# Design review: an antibody Fv against a killer toxin-like crystallin domain

The antibody covers a surface made mostly of loops, where exposed aromatic and aliphatic side chains lie among polar and charged ones. That surface belongs to a Streptomyces killer toxin-like beta/gamma crystallin domain-containing protein from Streptosporangiaceae. All structures and binding effects described here come from computation, not measurement.

Target sequence: MAAAALAVGAGVTVLPAAPAWAANSECTVQNFWTTCSTGNLSAVNGWIEVTTFESYIGNPLCDASEIRWKVVDATNGHVVGRGTGATNRWRISGLTNSYYGRLDNCPRMTIRIHNS

Starting Fv: VH: DVQLQESGPSLVKPSQTLSLTCSVTGDSITSNLWSWIRKFPGNRLEYMGYVNYSGKSLYNPSLKSRISITRDTSKNQYYLDLNSVTTEDTATYYCANGALQYWGQGTLVTVSA VL: DIVLTQSPATLSVTPGNSVSLSCRASQSVSNDLHWYQQKSHESPRLLIKAASTLMSGIPSRFSGSGSGTDFTLSINSVETEDFGMYFCQQSYGDFMTFGGGTKLEIK

Backbone model:
């Protein structure tokens, strides 16, 4: 995916879909902003996995334990998974569509979703 | 819609503490960062500091010994306390979220004897 | 401290003409530079975030450009409602700073 657009904070702008060959998609919340959304990723193996982590050591704005994330079905707007804190490849199974990850708080935290 | 409103005294005497309240509606106080900004006569804006998601605060170094920003999650409010004020603290005070996208209407605080 | 220097301090323009406002940072702020409009007796309004991203509801005659230390706000075909103060603001560091402002006034 070309870096044609970055995630926009409040009033979240959906980024262009990740290329069909992409294995993951990520976004990092801009400093002092509260949200970001990844590009869309097809659940080609029937699942989406979620990784969230602190992108900036010593972040004065937020701790990794305060991350709130969700995964949304891009075709219908349904939340198919949500959680808090840092996680590594947390699997959401039974998926057939295209999905994006979203952080709902915490500047300078990253969400990455994976389909392989 | 997120809305912010400042409240507090419009007149404070030198050496006293300036105390302001920001009431937030349309969002939970724990879902954002919350800032105080002031505008001096002559149109100079100064970022004063913020309270973060966990209730910790960071302050402009020029104010660090005099300023306190706190919040009360049960009232959905956050506060500014500025100690030992002088006439140079006369300004319009604004509350805003962390990204400075949503602003209160502002409140003029005059510091005079 | 990251100092933002705005120029010119005052810009007089006839409606219908285009203008550019400058903001120069004392060190790189990447694209963490934002533009605000403030009219008399109003709160600042965010026009452009992250150097070039136009906020929802802001007319397309506004645009922003630049990165690092040199940033520009452009207003194509100024309208009467555009007169007022314009501030740049950086969010690169641990706390924010504002530029000194540019007053846009009718010629």
């Amino acid at each position: 995916m070309a870096a044609a657009a970055l995630a926009v904070g409040a009033g979240v702008t959906v980024l262009p879909a990740a290329p069909a060959w992409a294995a993951n998609s990520e976004c990092t919340v801009q400093n002092f902003w509260t949200t970001c959304s990844t590009g869309n990723l097809s659940a080609v193996n029937g699942w989406i996995e979620v990784t969230t982590f602190e992108s900036y050591i010593g972040n004065p704005l937020c701790d990794a334990s305060e991350i709130r994330w969700k995964v949304v079905d891009a075709t219908n707007g349904h939340v198919v998974g949500r959680g808090t804190g840092a996680t590594n490849r947390w699997r959401i199974s039974g998926l057939t569509n295209s999905y994006y990850g979203r952080l709902d708080n915490c500047p300078r935290m990253t969400i990455r979703i994976h389909n392989s | 819609d997120v809305q912010l409103q400042e409240s507090g005294p419009s007149l404070v005497k030198p050496s006293q503490t300036l105390s302001l309240t920001c009431s937030v509606t349309g969002d939970s106080i724990t879902s954002n960062l919350w800032s105080w900004i002031r505008k001096f006569p002559g149109n100079r804006l100064e970022y004063m500091g913020y309270v973060n998601y966990s209730g910790k605060s960071l302050y402009n170094p020029s104010l660090k010994s005099r300023i306190s920003i706190t919040r009360d999650t049960s009232k959905n409010q956050y506060y500014l306390d500025l100690n030992s004020v002088t006439t140079e603290d006369t300004a319009t005070y604004y509350c805003a979220n962390g990204a400075l996208q949503y602003w209160g209407q502002g409140t003029l605080v005059t510091v005079s004897a | 401290d990251i100092v933002l220097t705005q120029s010119p301090a005052t810009l007089s323009v006839t409606p219908g003409n285009s203008v550019s406002l400058s903001c120069r940072a004392s060190q790189s702020v990447s694209n963490d530079l934002h533009w605000y409009q403030q009219k008399s007796h109003e709160s600042p309004r965010l026009l452009i975030k992250a150097a070039s991203t136009l906020m929802s509801g802001i007319p397309s005659r506004f645009s922003g450009s630049g990165s690092g230390t040199d940033f520009t706000l452009s207003i194509n075909s100024v309208e009467t409602e555009d007169f007022g103060m314009y501030f740049c603001q950086q969010s690169y560091g641990d706390f924010m700073t504002f530029g000194g402002g540019t007053k846009l006034e009718i010629k």

Antibody residues are marked HC (heavy chain) or LC (light chain), and unmarked residues belong to the target. Numbering runs sequentially along each chain, not by an antibody scheme. Each mutant is built on and compared with the parent sequence, meaning the best design up to that point.

At the start, both chains surround Phe32 and Trp33. The heavy chain also covers Pro60, Leu61 and Pro107, while the light chain hydrogen bonds to Gln30, Asn31 and Arg108.

## 1. LC Met96Gln

Predicted binding is improved by LC Met96Gln, which enters the parent sequence. This CDR-L3 residue lies against Phe32 both before and after. Glutamine offers similar reach with a polar tip, but no new contact accounts for the gain.

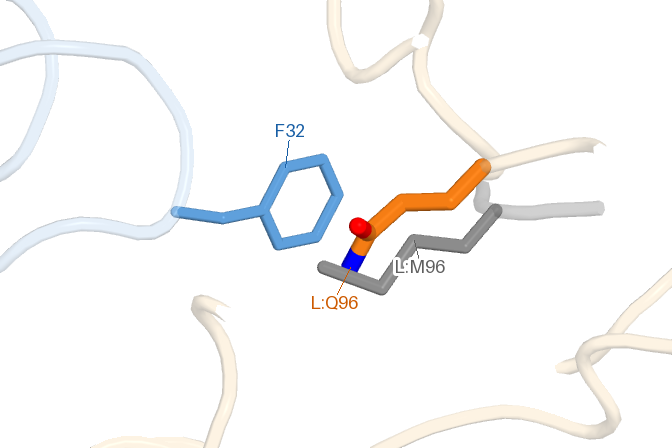
LC Met96Gln beside Phe32, with the old side chain in gray, the new one in orange and the target in blue. In every panel, a dashed line is a polar contact in that particular model; a bond that most other predictions lack is treated as absent in the text.

## 2. HC Gln101Ala and LC Asp32Phe

The mutant carrying HC Gln101Ala and LC Asp32Phe is inferior by the score, and both edits are dropped. In the parent, HC Gln101 rests against Trp33 and LC Asp32 hydrogen bonds to Gln30. Alanine has less reach and phenylalanine cannot make that bond, but the mutant cannot be placed reliably, so either explanation is tentative.

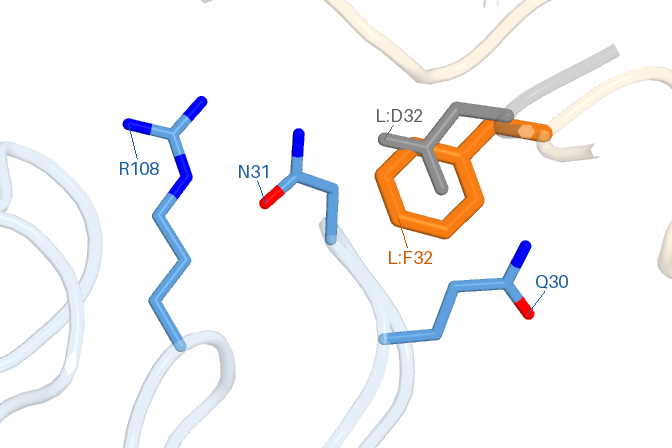
LC Asp32Phe with Gln30, Asn31 and Arg108.

## 3. HC Asn32Lys

With HC Asn32Lys, predicted affinity decreases, so asparagine stays. The longer lysine turns a glancing CDR-H1 contact with Thr34 into real packing, and the LC Tyr92 backbone gains a hydrogen bond to Asn31. These additions do not explain the loss, though a charge without a partner may be costly here.

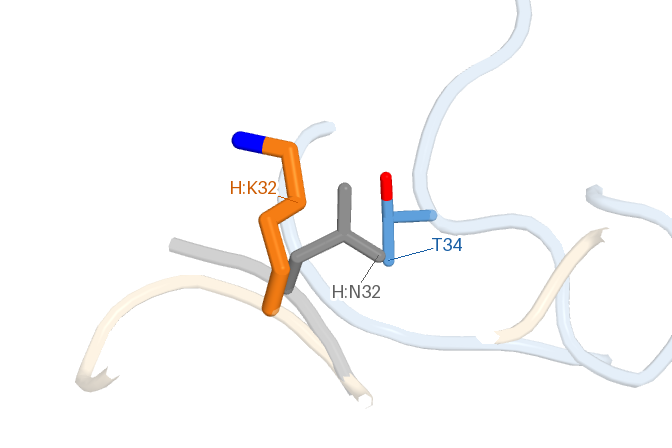
HC Asn32Lys next to Thr34.

## 4. HC Leu58Asn

HC Leu58Asn is superior by the score and is carried forward. Both side chains only graze Pro60 from CDR-H2, so the contacts offer no clear reason. A polar residue may simply suit this lightly engaged position better than a hydrophobic one.

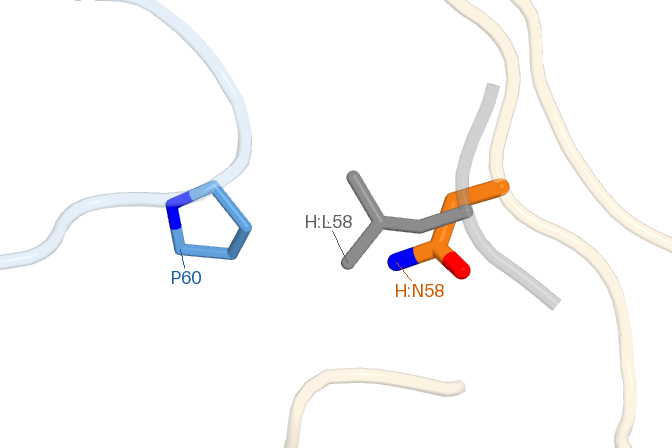
HC Leu58Asn near Pro60.

## 5. HC Tyr50Met, HC Tyr53Ser and LC His34Tyr

Together, HC Tyr50Met, HC Tyr53Ser and LC His34Tyr increase predicted affinity greatly, and all three join the parent sequence. LC His34 only skims Gln30 and Trp33, whereas the larger tyrosine both presses against Trp33 and hydrogen bonds to it. HC Met50 keeps the contact with Leu61 but leaves Phe32, which framework HC Tyr47 now meets.

HC Ser53 gives up the tyrosine's broad contact with Cys62, Glu66 and Asn105 through Pro107, including a hydrogen bond to Asn105, and only brushes Arg68 and Asn105. Elsewhere, the HC Thr30 backbone bonds to Arg68, HC Leu33 reaches Thr34, and LC Leu46 leaves Trp33. Removing two bulky rings may let the heavy chain settle differently, but no single edit can be credited.

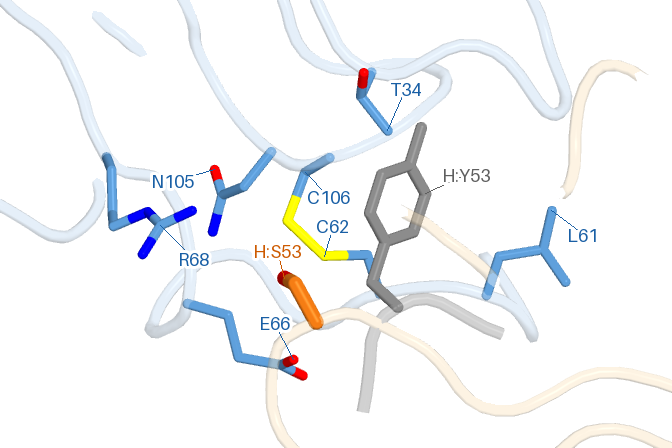
HC Tyr53Ser among Thr34, Leu61, Cys62, Glu66, Arg68, Asn105 and Cys106.

## 6. LC Tyr34Arg and LC Tyr92Trp

Pairing LC Tyr34Arg with LC Tyr92Trp sharply reduces predicted binding, and neither is kept. Arginine loses the tyrosine's hydrogen bond and packing with Trp33, leaving only faint contact there and at Asn31. LC Trp92 preserves the backbone bond to Arg108. The weakened hold on Trp33 is the likelier cause, although the edits are not separated.

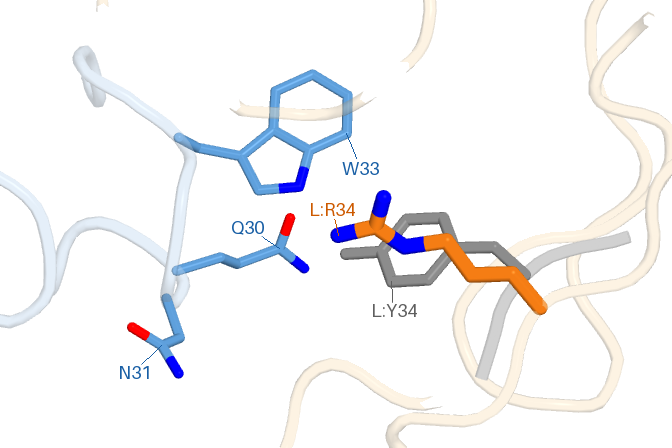
LC Tyr34Arg with Gln30, Asn31 and Trp33.

## 7. HC Asn52Gln and LC Phe95Leu

Predicted affinity decreases with HC Asn52Gln and LC Phe95Leu, leaving the parent sequence as it is. HC Asn52 hydrogen bonds to Glu66 and the Leu61 backbone, while glutamine, one carbon longer, merely leans on Leu61. LC Leu95 loses a marginal contact with Phe32. The antibody also shifts, gaining contacts at Gln30 and rearranging around Phe32 but breaking the HC Thr30 bond to Arg68. The lost hydrogen bonds plausibly outweigh the gains.

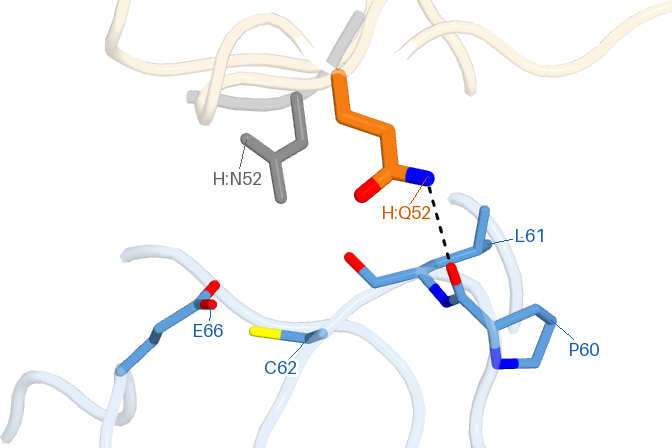
HC Asn52Gln with Pro60, Leu61, Cys62 and Glu66.

## 8. LC Thr53Val

LC Thr53Val leaves predicted binding essentially unchanged and is not adopted. Neither residue makes lasting contact with the target from this CDR-L2 position, which fits an indifference to exchanging a hydroxyl for a methyl.

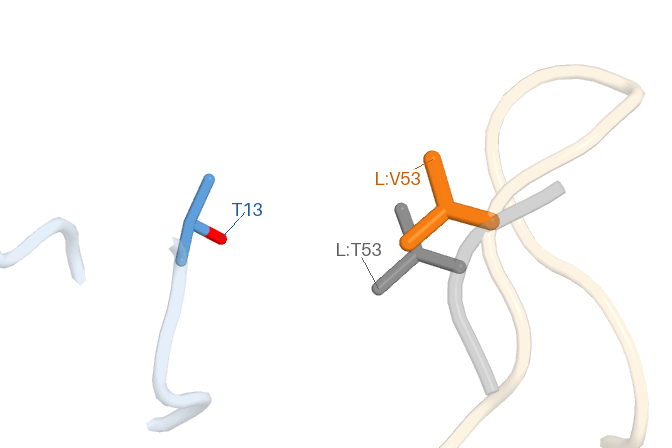
LC Thr53Val shown with Thr13.

## 9. LC Asp94Tyr and LC Phe95Thr

The combination of LC Asp94Tyr and LC Phe95Thr is superior by the score and becomes the parent sequence. LC Asp94 hydrogen bonds to Tyr56 and touches Pro60. Tyrosine gives up that bond but spreads across Asn31, Asn59, Pro60, Leu61 and Arg108, and hydrogen bonds to Arg108.

LC Thr95 has no persistent target contact. The LC Tyr92 backbone gains a bond to Asn31, while HC Leu33 leaves Thr34. The ring's bridging of several target loops is the probable benefit, though the two edits arrive together.

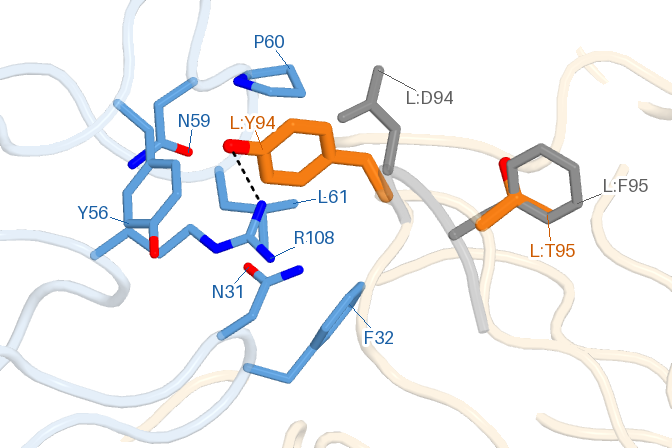
LC Asp94Tyr and LC Phe95Thr with Asn31, Phe32, Tyr56, Asn59, Pro60, Leu61 and Arg108.

## 10. HC Asn52Arg

Predicted binding is reduced by HC Asn52Arg, and the edit is discarded. Arginine replaces the asparagine's bonds to Leu61 and Glu66 with a richer set: backbone hydrogen bonds at Pro60 and Leu61, and salt bridges to Asp63 and Glu66. However, HC Thr30 loses Arg68 and HC Asn58 loses Pro60. Fitting the long side chain may disturb its neighbors more than the charge pairing repays.

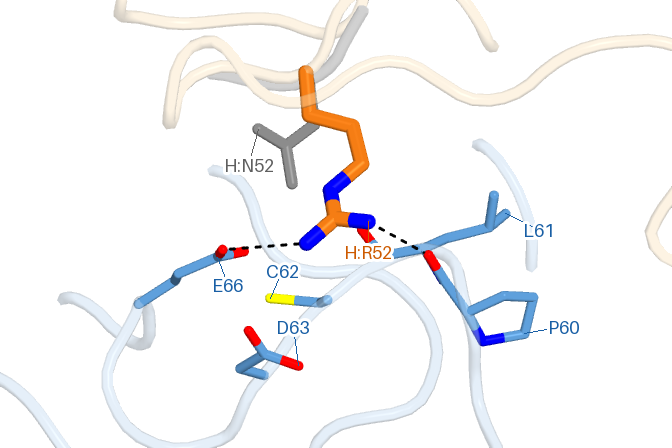
HC Asn52Arg with Pro60, Leu61, Cys62, Asp63 and Glu66.

## 11. LC Tyr94Leu

LC Tyr94Leu is far inferior by the score, so tyrosine remains. Leucine touches only Pro60, abandoning Asn31, Asn59, Leu61 and the hydrogen bond to Arg108. This single edit supports the importance of the tyrosine: hydrophobicity alone apparently cannot replace a broad ring with a polar tip.

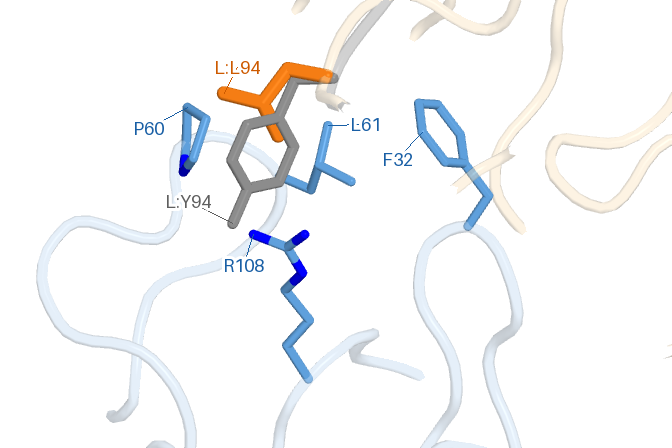
LC Tyr94Leu with Phe32, Pro60, Leu61 and Arg108, the old binder overlaid on the new pose.

## 12. HC Gly98Met

Predicted affinity decreases steeply with HC Gly98Met, which is rejected. Glycine sits just within reach of Phe32 in CDR-H3. Methionine contacts the ring directly, as does LC Ser91, but HC Leu33 and HC Tyr47 lose it and HC Asn58 loses Leu61. The added bulk seems to intrude on the space that accommodates Phe32.

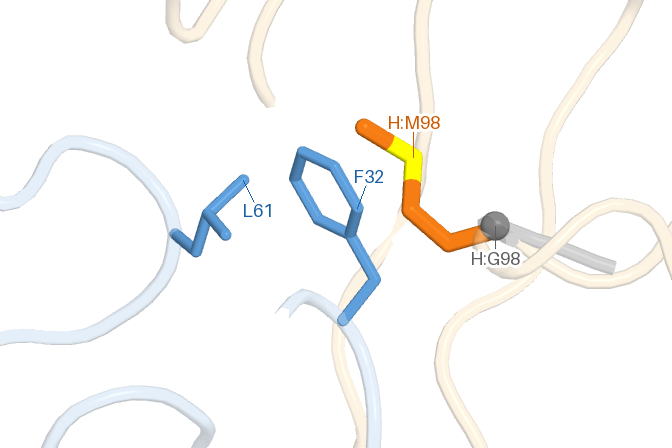
HC Gly98Met with Phe32 and Leu61, the old binder overlaid on the new pose.

## 13. HC Asn52His

HC Asn52His reduces predicted binding and is not retained. Histidine trades the bonds to Leu61 and Glu66 for contact with Cys62 and a hydrogen bond to the Asn105 backbone. HC Ser54 loses its packing with Glu66, HC Asn58 leaves Pro60, and HC Thr30 releases Arg68. Each larger residue tried here coincides with losing that Arg68 bond, suggesting that asparagine's compact size matters.

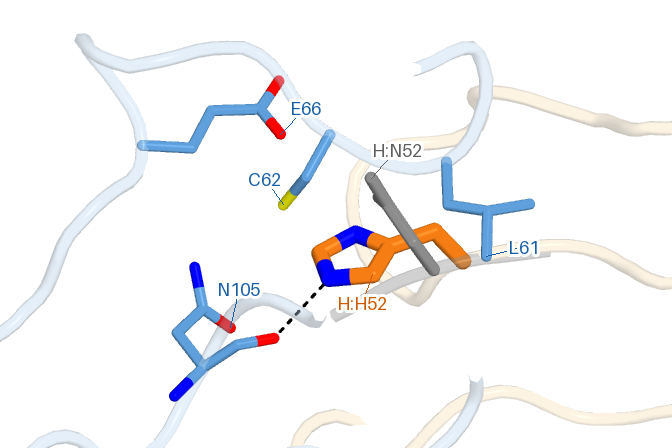
HC Asn52His with Leu61, Cys62, Glu66 and Asn105.

## 14. HC Ser31Lys, HC Lys56Phe and HC Gly98Ser

With HC Ser31Lys, HC Lys56Phe and HC Gly98Ser, the design is inferior by the score, and the parent sequence stands. HC Lys31 keeps only the light touch on Asp104, losing those on Thr34 and Arg68. HC Phe56 exchanges a salt bridge with Asp63 for packing against Glu66. HC Ser98 meets Phe32 and bonds to its backbone, but HC Leu33 again loses that ring, and HC Thr30 loses Arg68. Crowding and the missing salt bridge could both contribute.

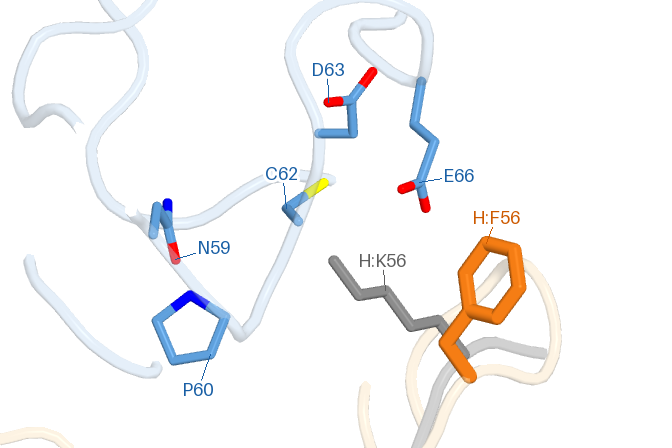
HC Lys56Phe with Asn59, Pro60, Cys62, Asp63 and Glu66.

## 15. HC Gly98Asn, HC Gln101Leu and LC Tyr34Val

Combining HC Gly98Asn, HC Gln101Leu and LC Tyr34Val greatly decreases predicted affinity, and none is carried forward. The edits add bulk beside Phe32 and replace two partners of Trp33, including the tyrosine that hydrogen bonds to it. No dependable binding geometry emerges, so disruption of this aromatic site is only an inference.

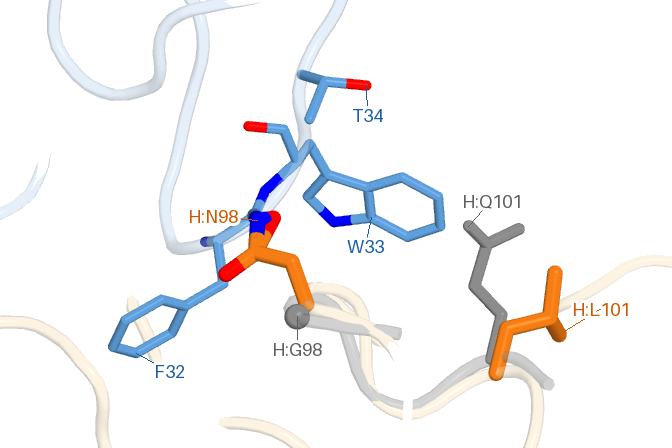
HC Gly98Asn and HC Gln101Leu with Phe32, Trp33 and Thr34.

## 16. LC Tyr92Phe

Predicted binding is about the same with LC Tyr92Phe, so the parent sequence is kept. Both residues bond to Asn31 and Arg108 through their own backbone, which probably makes the tyrosine hydroxyl dispensable.

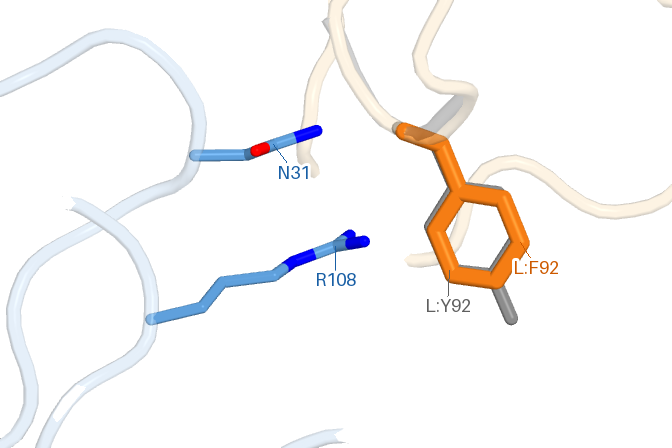
LC Tyr92Phe with Asn31 and Arg108.

## The resulting design

The best design is mutant 9, which is far superior to the start by the score and has a confidently predicted interface. It carries HC Tyr50Met, HC Tyr53Ser, HC Leu58Asn, LC His34Tyr, LC Asp94Tyr, LC Phe95Thr and LC Met96Gln.

Final Fv: VH: DVQLQESGPSLVKPSQTLSLTCSVTGDSITSNLWSWIRKFPGNRLEYMGMVNSSGKSNYNPSLKSRISITRDTSKNQYYLDLNSVTTEDTATYYCANGALQYWGQGTLVTVSA VL: DIVLTQSPATLSVTPGNSVSLSCRASQSVSNDLYWYQQKSHESPRLLIKAASTLMSGIPSRFSGSGSGTDFTLSINSVETEDFGMYFCQQSYGYTQTFGGGTKLEIK

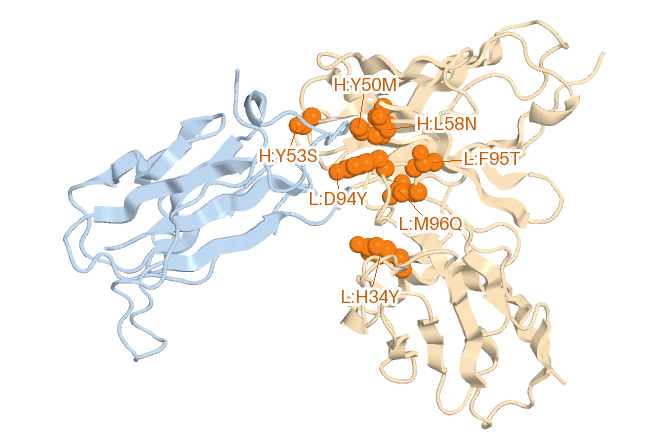
The final complex, with the target in pale blue, the binder in pale orange and side chains that differ from the start as orange spheres.

## What this target wants

The predictions favor enclosing Phe32 and Trp33 without crowding them. Glycine at HC 98 appears to leave room for Phe32 among HC Leu33, HC Tyr47 and LC Gln96, while HC Ala99 bonds to it backbone to backbone. Trp33 is held by HC Gln101, LC Lys49 and LC Tyr34, whose side chain supplies both packing and a hydrogen bond.

Tyrosine is favored at LC 94, spanning Asn31, the Asn59 to Leu61 loop and Arg108. Beside it, LC 91 to 93 hydrogen bond through their backbone, and LC Asp32 pairs with Arg108. In CDR-H2, the preferred design has methionine at HC 50 against Leu61 and compact polar residues at HC 52, 53, 54 and 58, with HC Lys56 facing Asp63.

The predictions disfavor enlarging HC Gly98 or HC Asn52, putting leucine at LC 94 or lysine at HC 32, and combinations that replace the partners of Trp33. Conservative edits at LC 53 and LC 92 make little difference. A new contact is not enough on this surface, since several mutants that gain one lose others nearby and have lower predicted affinity.